# A nanobody against a winged helix-turn-helix regulator

A tryptophan on a helix, with an arginine beside it, is the landmark of this site on a winged helix-turn-helix transcriptional regulator from an Actinomycetes bacterium. Every structure here, and every gain, loss or tie, is a computational estimate rather than a measurement.

Target, possibly one domain of the protein: MGDPSRLRILELLRGEGELAVGDLVARLGLAQPKVSNHLACLRWCGFVASRREQRAVYYRIPDKRVVDMLGLAHALLEDNEEHVAACCRIEER

Starting nanobody: EVQLVESGGGLVQAGESLRLSCAASGSISGFDAMGWYRQPPGKQREGVAAIFSLGDIIYAESVKGRFAISKANAKNTVYLQMNSLRPEDTAVYYCKVLYDDDDYWGQGTQVTVSS

Predicted starting complex, target first:
Amino acid sequence: MGDPSRLRILELLRGEGELAVGDLVARLGLAQPKVSNHLACLRWCGFVASRREQRAVYYRIPDKRVVDMLGLAHALLEDNEEHVAACCRIEER
Amino acid sequence: EVQLVESGGGLVQAGESLRLSCAASGSISGFDAMGWYRQPPGKQREGVAAIFSLGDIIYAESVKGRFAISKANAKNTVYLQMNSLRPEDTAVYYCKVLYDDDDYWGQGTQVTVSS
Repeated sequence: MGDPSRLRILELLRGEGELAVGDLVARLGLAQPKVSNHLACLRWCGFVASRREQRAVYYRIPDKRVVDMLGLAHALLEDNEEHVAACCRIEER
Repeated sequence: EVQLVESGGGLVQAGESLRLSCAASGSISGFDAMGWYRQPPGKQREGVAAIFSLGDIIYAESVKGRFAISKANAKNTVYLQMNSLRPEDTAVYYCKVLYDDDDYWGQGTQVTVSS
């Protein structure tokens, strides 16, 4: 099932446009390897894209439909935050 | 530049197994993700399975319990063991790797499952 941290990452990127991995780590309060792994899953599913600039890696949501979906879901379901869980059906083994 | 070579595809009957291999240039321990997509006839590519740098694994629901992904770092190779194959598993299977800012794709290998 979806991980709340991945939803949180998408909401941060929706609000900020683009963030460095260090900014995401700081805001999430998770270890950087854990944040990087979440970002890799989101990249795999096509929900985020990365770009390298000098010594930093930045992340953004490349597909406006994903941004719009998050915004619409938030507007329609303010009490419920389940809208991004389906893309990455992550099953720990 | 990462180059990927898939192998192991073919024609099999329903219920049989195949093992796909994807050999990568460079060390696979440096990749953020490695795995497989497939494109069934006349359909869009869909994700099948992926393994991430921390060892987490994901599967498409339609293959869960039947397919197993693994990697061998010493051989720079990722594998997909496909058991209990069904006609709907028929597709071109593509190896995919996330490295740096880029997605890298193999050329694809055909898997055909007859009833």

Numbering runs sequentially along each chain, not by an antibody scheme. That tryptophan is the target's W44, initially surrounded by binder A33 (CDR1), Y37 (framework), A50 and F52 (CDR2), and K96 and L98 (CDR3). Every change is in the binder, and each candidate is compared with the parent sequence, the best design so far.

## G35L/D56S/I57L

What does G35L/D56S/I57L do to the starting design? Predicted binding is sharply reduced, and no reliable pose emerges. Binder G35 lies close to target W44, where leucine may not fit, and serine may be too short to keep binder D56's hydrogen bond to target N37. Binder I57 only grazed the target.

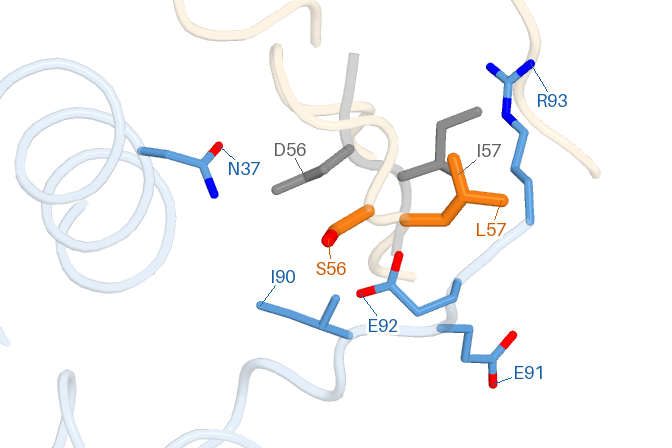
D56S and I57L near target N37 and E91, with old side chains gray, new ones orange and target residues blue. The close-ups each come from a single predicted structure, whose polar contacts are dashed; the text goes by what most predictions agree on, which may be fewer bonds.

## D56K/L98Y/D102Q

How does D56K/L98Y/D102Q fare? It is predicted to be very harmful, leaving no trustworthy complex. Binder L98 lay against target R43 and W44, and D102 brushed R43. Removing acids and adding lysine may suit this arginine-rich surface poorly.

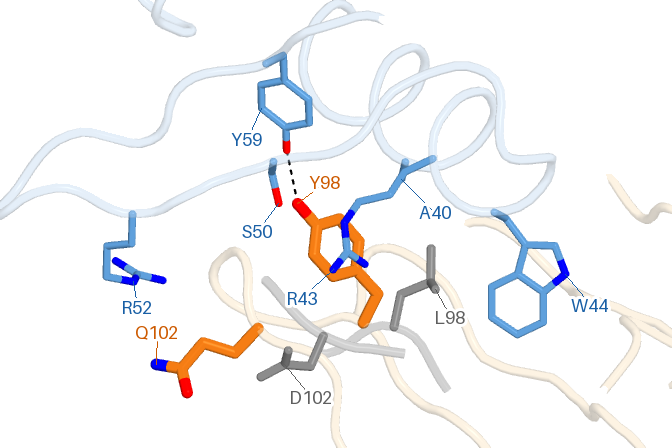
L98Y and D102Q beside target R43, W44 and R52.

## K96Y/L98W/D101L

What follows from K96Y/L98W/D101L in CDR3? Predicted binding is essentially unchanged, so the parent sequence stays. The pose shifts: binder Y96 hydrogen-bonds to target R43 rather than the W44 backbone, W98 rests on R43 alone, and L101 trades hydrogen bonds for packing against target R52 and V57. Binder D56 gains a salt bridge to target R6 while D32 loses its bridge to R43, so gains and losses may cancel.

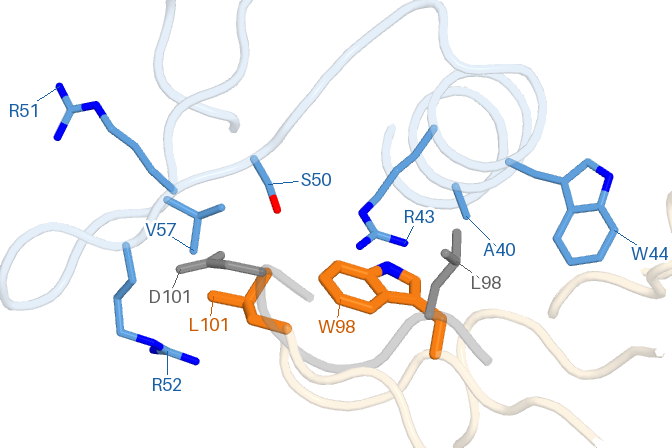
D101L and L98W with target R43, W44, R52 and V57.

## A50D/L54I/Y99R

Where does A50D/L54I/Y99R lead? Predicted affinity is much lower, with no dependable pose. Binder A50 packed against target W44, so aspartate may bury a charge there. Binder L54 lay on target P33 and N37, and R99 puts positive charge near target R43.

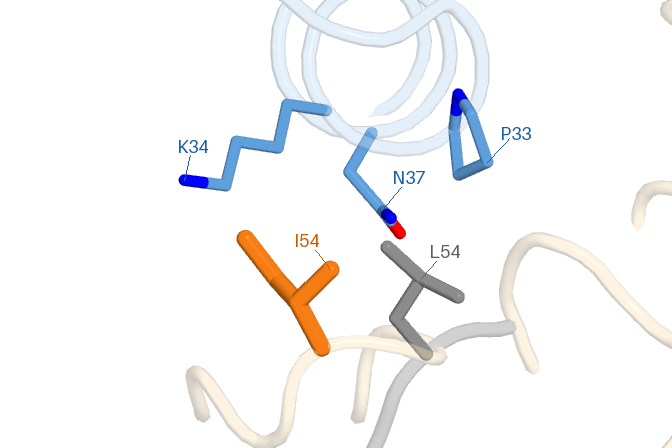
L54I beside target P33, K34 and N37.

## M34L/S53A/I58L

What is the effect of M34L/S53A/I58L? The modelled interface improves, and this becomes the parent sequence. The backbones of binder A53 and L54 now hydrogen-bond to target N37, while D56 and D101 form salt bridges to target R6 and R52. These may outweigh the hydrogen bonds lost by binder K96 and D101. Binder L58 leaves target I90 to skim W44 and C45, and L34 stays marginal.

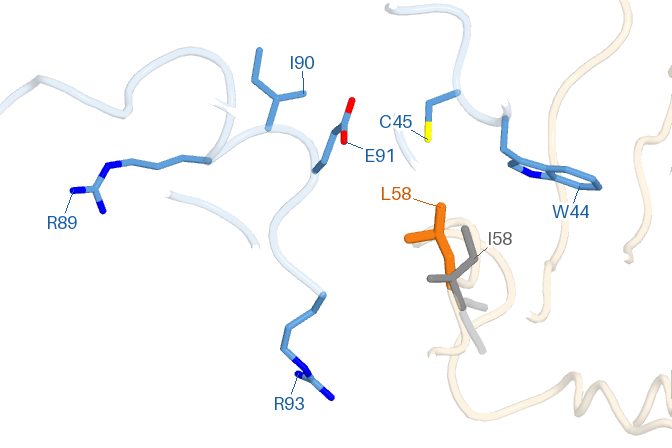
I58L among target W44, C45 and I90.

## L34E/K96Y/D101Q

How does L34E/K96Y/D101Q compare? It is predicted to impair binding. Binder Q101 exchanges the salt bridge to target R52 for contacts with target V21, V57 and Y59, and E34 has no steady partner. As the pose shifts, binder positions 33 and 96 stop packing on target W44 and Y37 loses its bond to that residue's backbone, suggesting a looser hold.

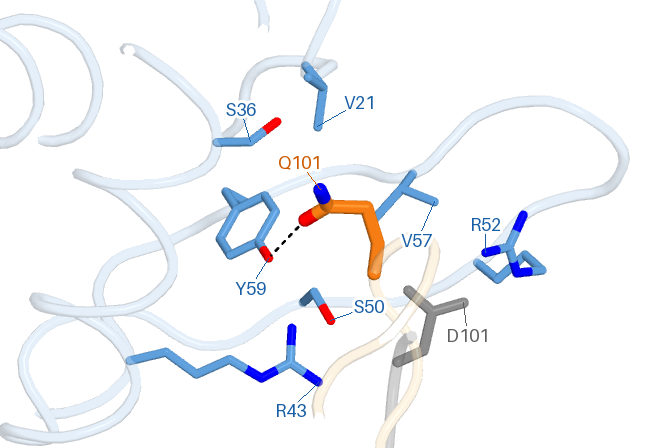
D101Q near target V21, R52, V57 and Y59.

## G35F/D56L/D101I

What comes of G35F/D56L/D101I? Predicted binding falls steeply, and the binder has no convincing placement. Its new aliphatic side chains cannot reproduce the parent's salt bridges to target R6 and R52, or D56's hydrogen bond to N37. Phenylalanine at binder position 35 may also crowd target W44.

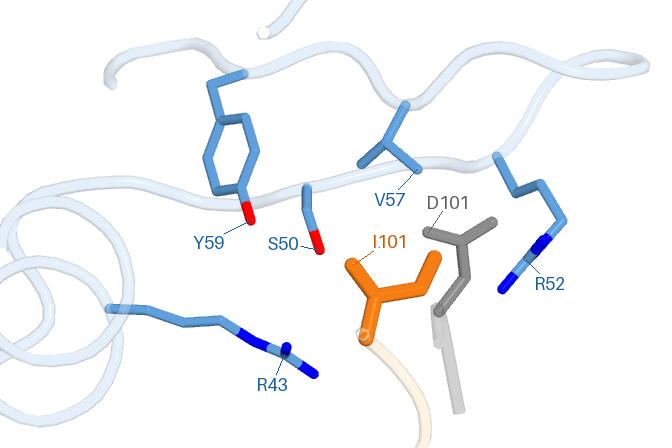
D101I facing target S50, R52 and V57.

## A53G/L58V/Y99I

What happens with A53G/L58V/Y99I? The modelled interface deteriorates badly. Binder G53 loses the backbone bond to target N37, perhaps through added flexibility, and the shorter V58 has no steady contact. Binder I99 remains peripheral, while D56 and D100 lose their salt bridges to target R6 and R52.

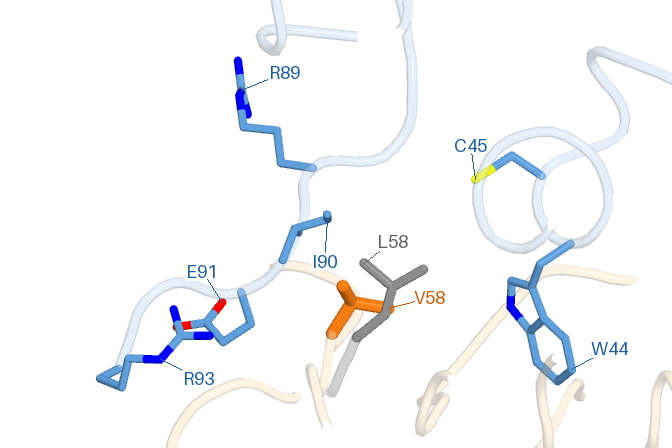
L58V near target W44 and C45.

## L34I/F52W/L98I

How is L34I/F52W/L98I received? Predicted affinity is far lower, and no credible pose remains. Binder F52 fitted against target A40, C41 and W44, where tryptophan may be too large. Isoleucine's branching could disturb binder 98's packing on target R43 and W44; position 34 was barely involved.

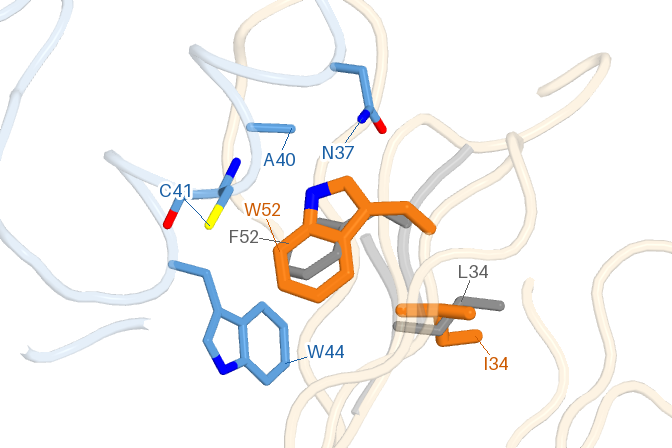
F52W and L34I with target A40, C41 and W44.

## L34Y/Y59G/D103Y

What about L34Y/Y59G/D103Y? The set is predicted to be strongly harmful. Binder Y103 gives up a salt bridge to target R43 for a bond to its backbone and packing on W44, and L98 comes off R43. Contacts at binder 34 and 59 hardly change, so any cost there may lie in the nanobody's own fold.

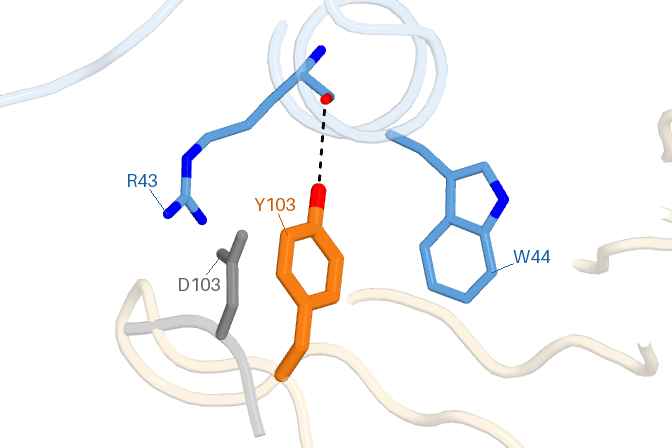
D103Y beside target R43 and W44.

## D32E/L98E/D101G

What does D32E/L98E/D101G bring? Predicted binding is greatly reduced, without a reliable pose. Binder D32 only brushed target A40 and R43. Glutamate at binder 98 replaces a hydrophobic partner of target W44 with a charge, and G101 has no side chain to offer target R52; either could be costly.

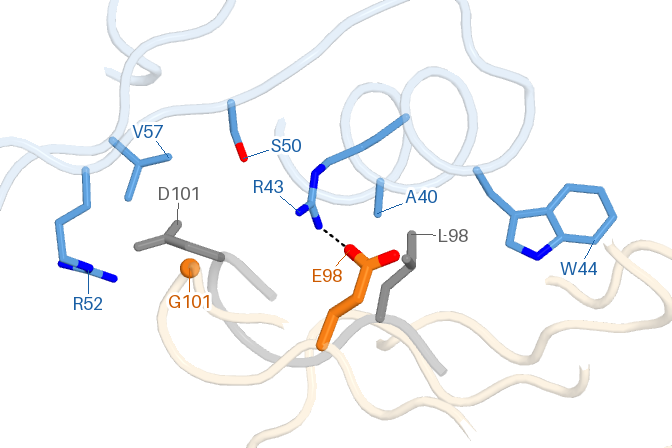
D101G and L98E near target R43, W44 and R52.

## F52E/L98R/Y99N

How does the design respond to F52E/L98R/Y99N? It is predicted to impair binding severely, and placement becomes uncertain. Binder F52 and L98 both covered target W44, and charged replacements probably suit that nonpolar surface poorly. Binder Y99 had little contact to lose.

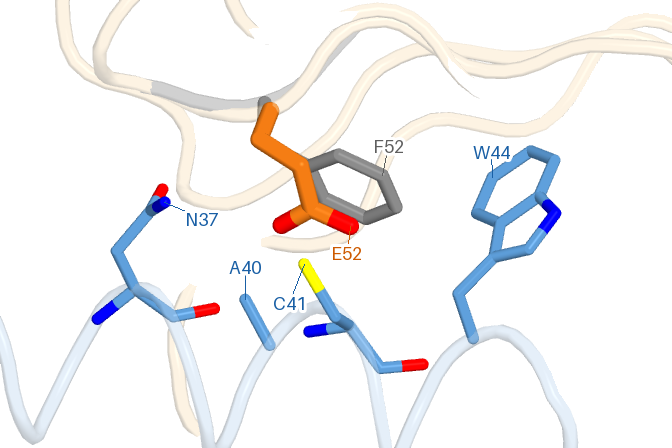
F52E, laid onto the parent's pose, with target A40, C41 and W44.

## F52N/D56G/D103Y

Where does F52N/D56G/D103Y leave the design? Predicted affinity drops a long way, with no trustworthy pose. A small polar residue replaces the binder's ring against target A40, C41 and W44, and the acids that paired with target R6 and R43 disappear. Any of these could contribute.

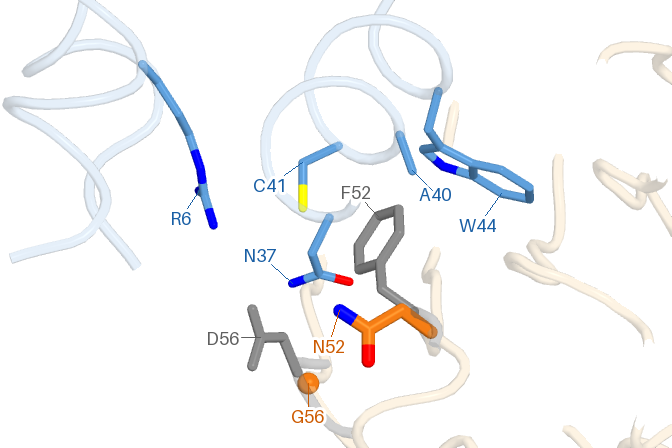
F52N and D56G, laid onto the parent's pose, with target R6, N37 and W44.

## L54F/K96R/Y99F

What results from L54F/K96R/Y99F? The modelled interface deteriorates. Binder F54 reaches target P33, R96 bonds to the W44 backbone, and F99 stays peripheral. However, binder 53 and 54 lose their backbone bonds to target N37, and the salt bridges from D56 and D101 vanish, apparently outweighing the gains.

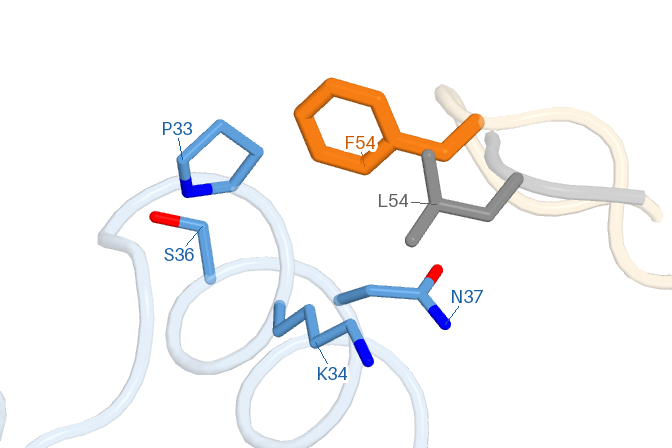
L54F beside target P33 and N37.

## L34N/F52L/D101T

How does L34N/F52L/D101T perform? Predicted binding is improved, making this the parent sequence. Binder T101 gives up a salt bridge but packs along target S50, R51, R52 and V57. Binder L52 contacts target N37, A40 and C41 but leaves W44, which L58 now covers; N34 stays marginal. Broader packing may compensate for losing the backbone bonds to target N37 and the bridge to R6.

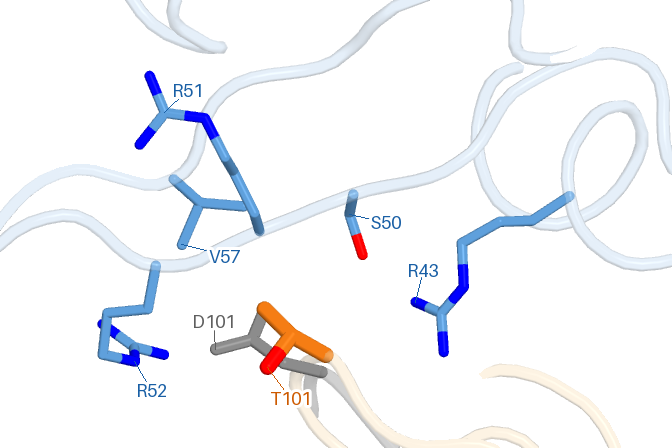
D101T against target S50, R51, R52 and V57.

## L52F/D56N/Y99Q

What is the result of L52F/D56N/Y99Q? The combination is predicted to be helpful and is kept. Binder F52 again touches target W44, N56 preserves the hydrogen bond to target N37, and Q99 only grazes R43. The restored ring may help, but binder L58's packing and D32's salt bridge are lost, so the contacts do not fully explain the gain.

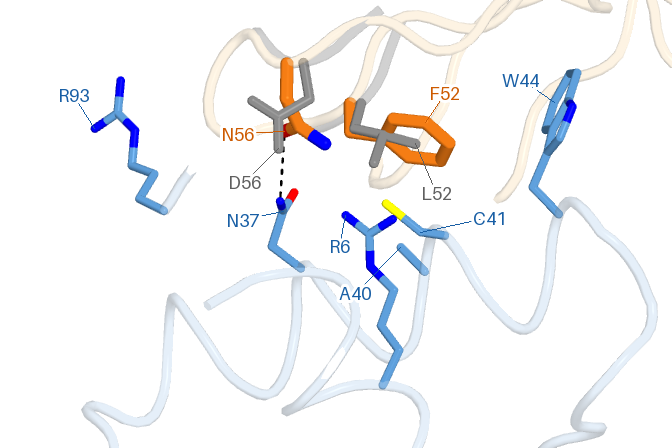
L52F and D56N with target N37, A40, C41 and W44.

## The resulting design

The best design carries M34N/S53A/D56N/I58L/Y99Q/D101T. Its predicted binding is far better than the starting nanobody's, and its interface is modelled with confidence.

Final sequence: EVQLVESGGGLVQAGESLRLSCAASGSISGFDANGWYRQPPGKQREGVAAIFALGNILYAESVKGRFAISKANAKNTVYLQMNSLRPEDTAVYYCKVLQDTDDYWGQGTQVTVSS

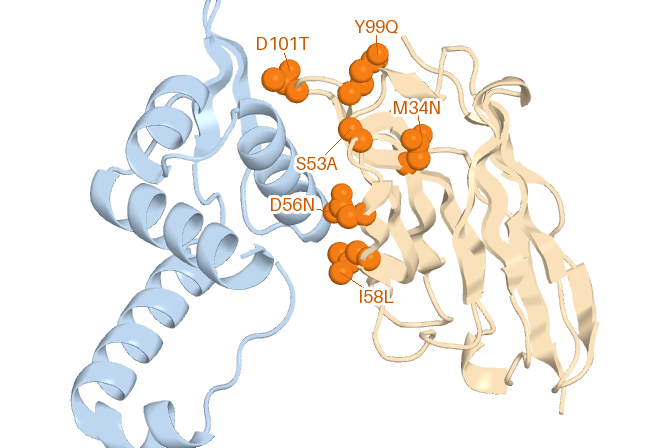
The final complex, with the target pale blue, the binder pale orange and side chains differing from the start as orange spheres.

## What this target wants

Changes always came in groups, so preferences at single positions are inferences. The predictions favor enclosing target W44 with binder A33, Y37, A50, F52, K96 and L98, with Y37 also bonding to its backbone. Binder 52 suits phenylalanine or leucine, and 98 suits leucine, although tryptophan appears in a tied candidate.

Around that core, they favor binder L54 against target N37, with asparagine or aspartate at 56 to hydrogen-bond to it. Target R43 is held by the backbones of binder D100 and D102 and a salt bridge from D103. Threonine at binder 101 suits the target's strands, and not every salt bridge needs preserving.

The predictions argue against bulk at binder 35, charge at 50, 52 or 98, tryptophan or asparagine at 52, and tyrosine in place of D103.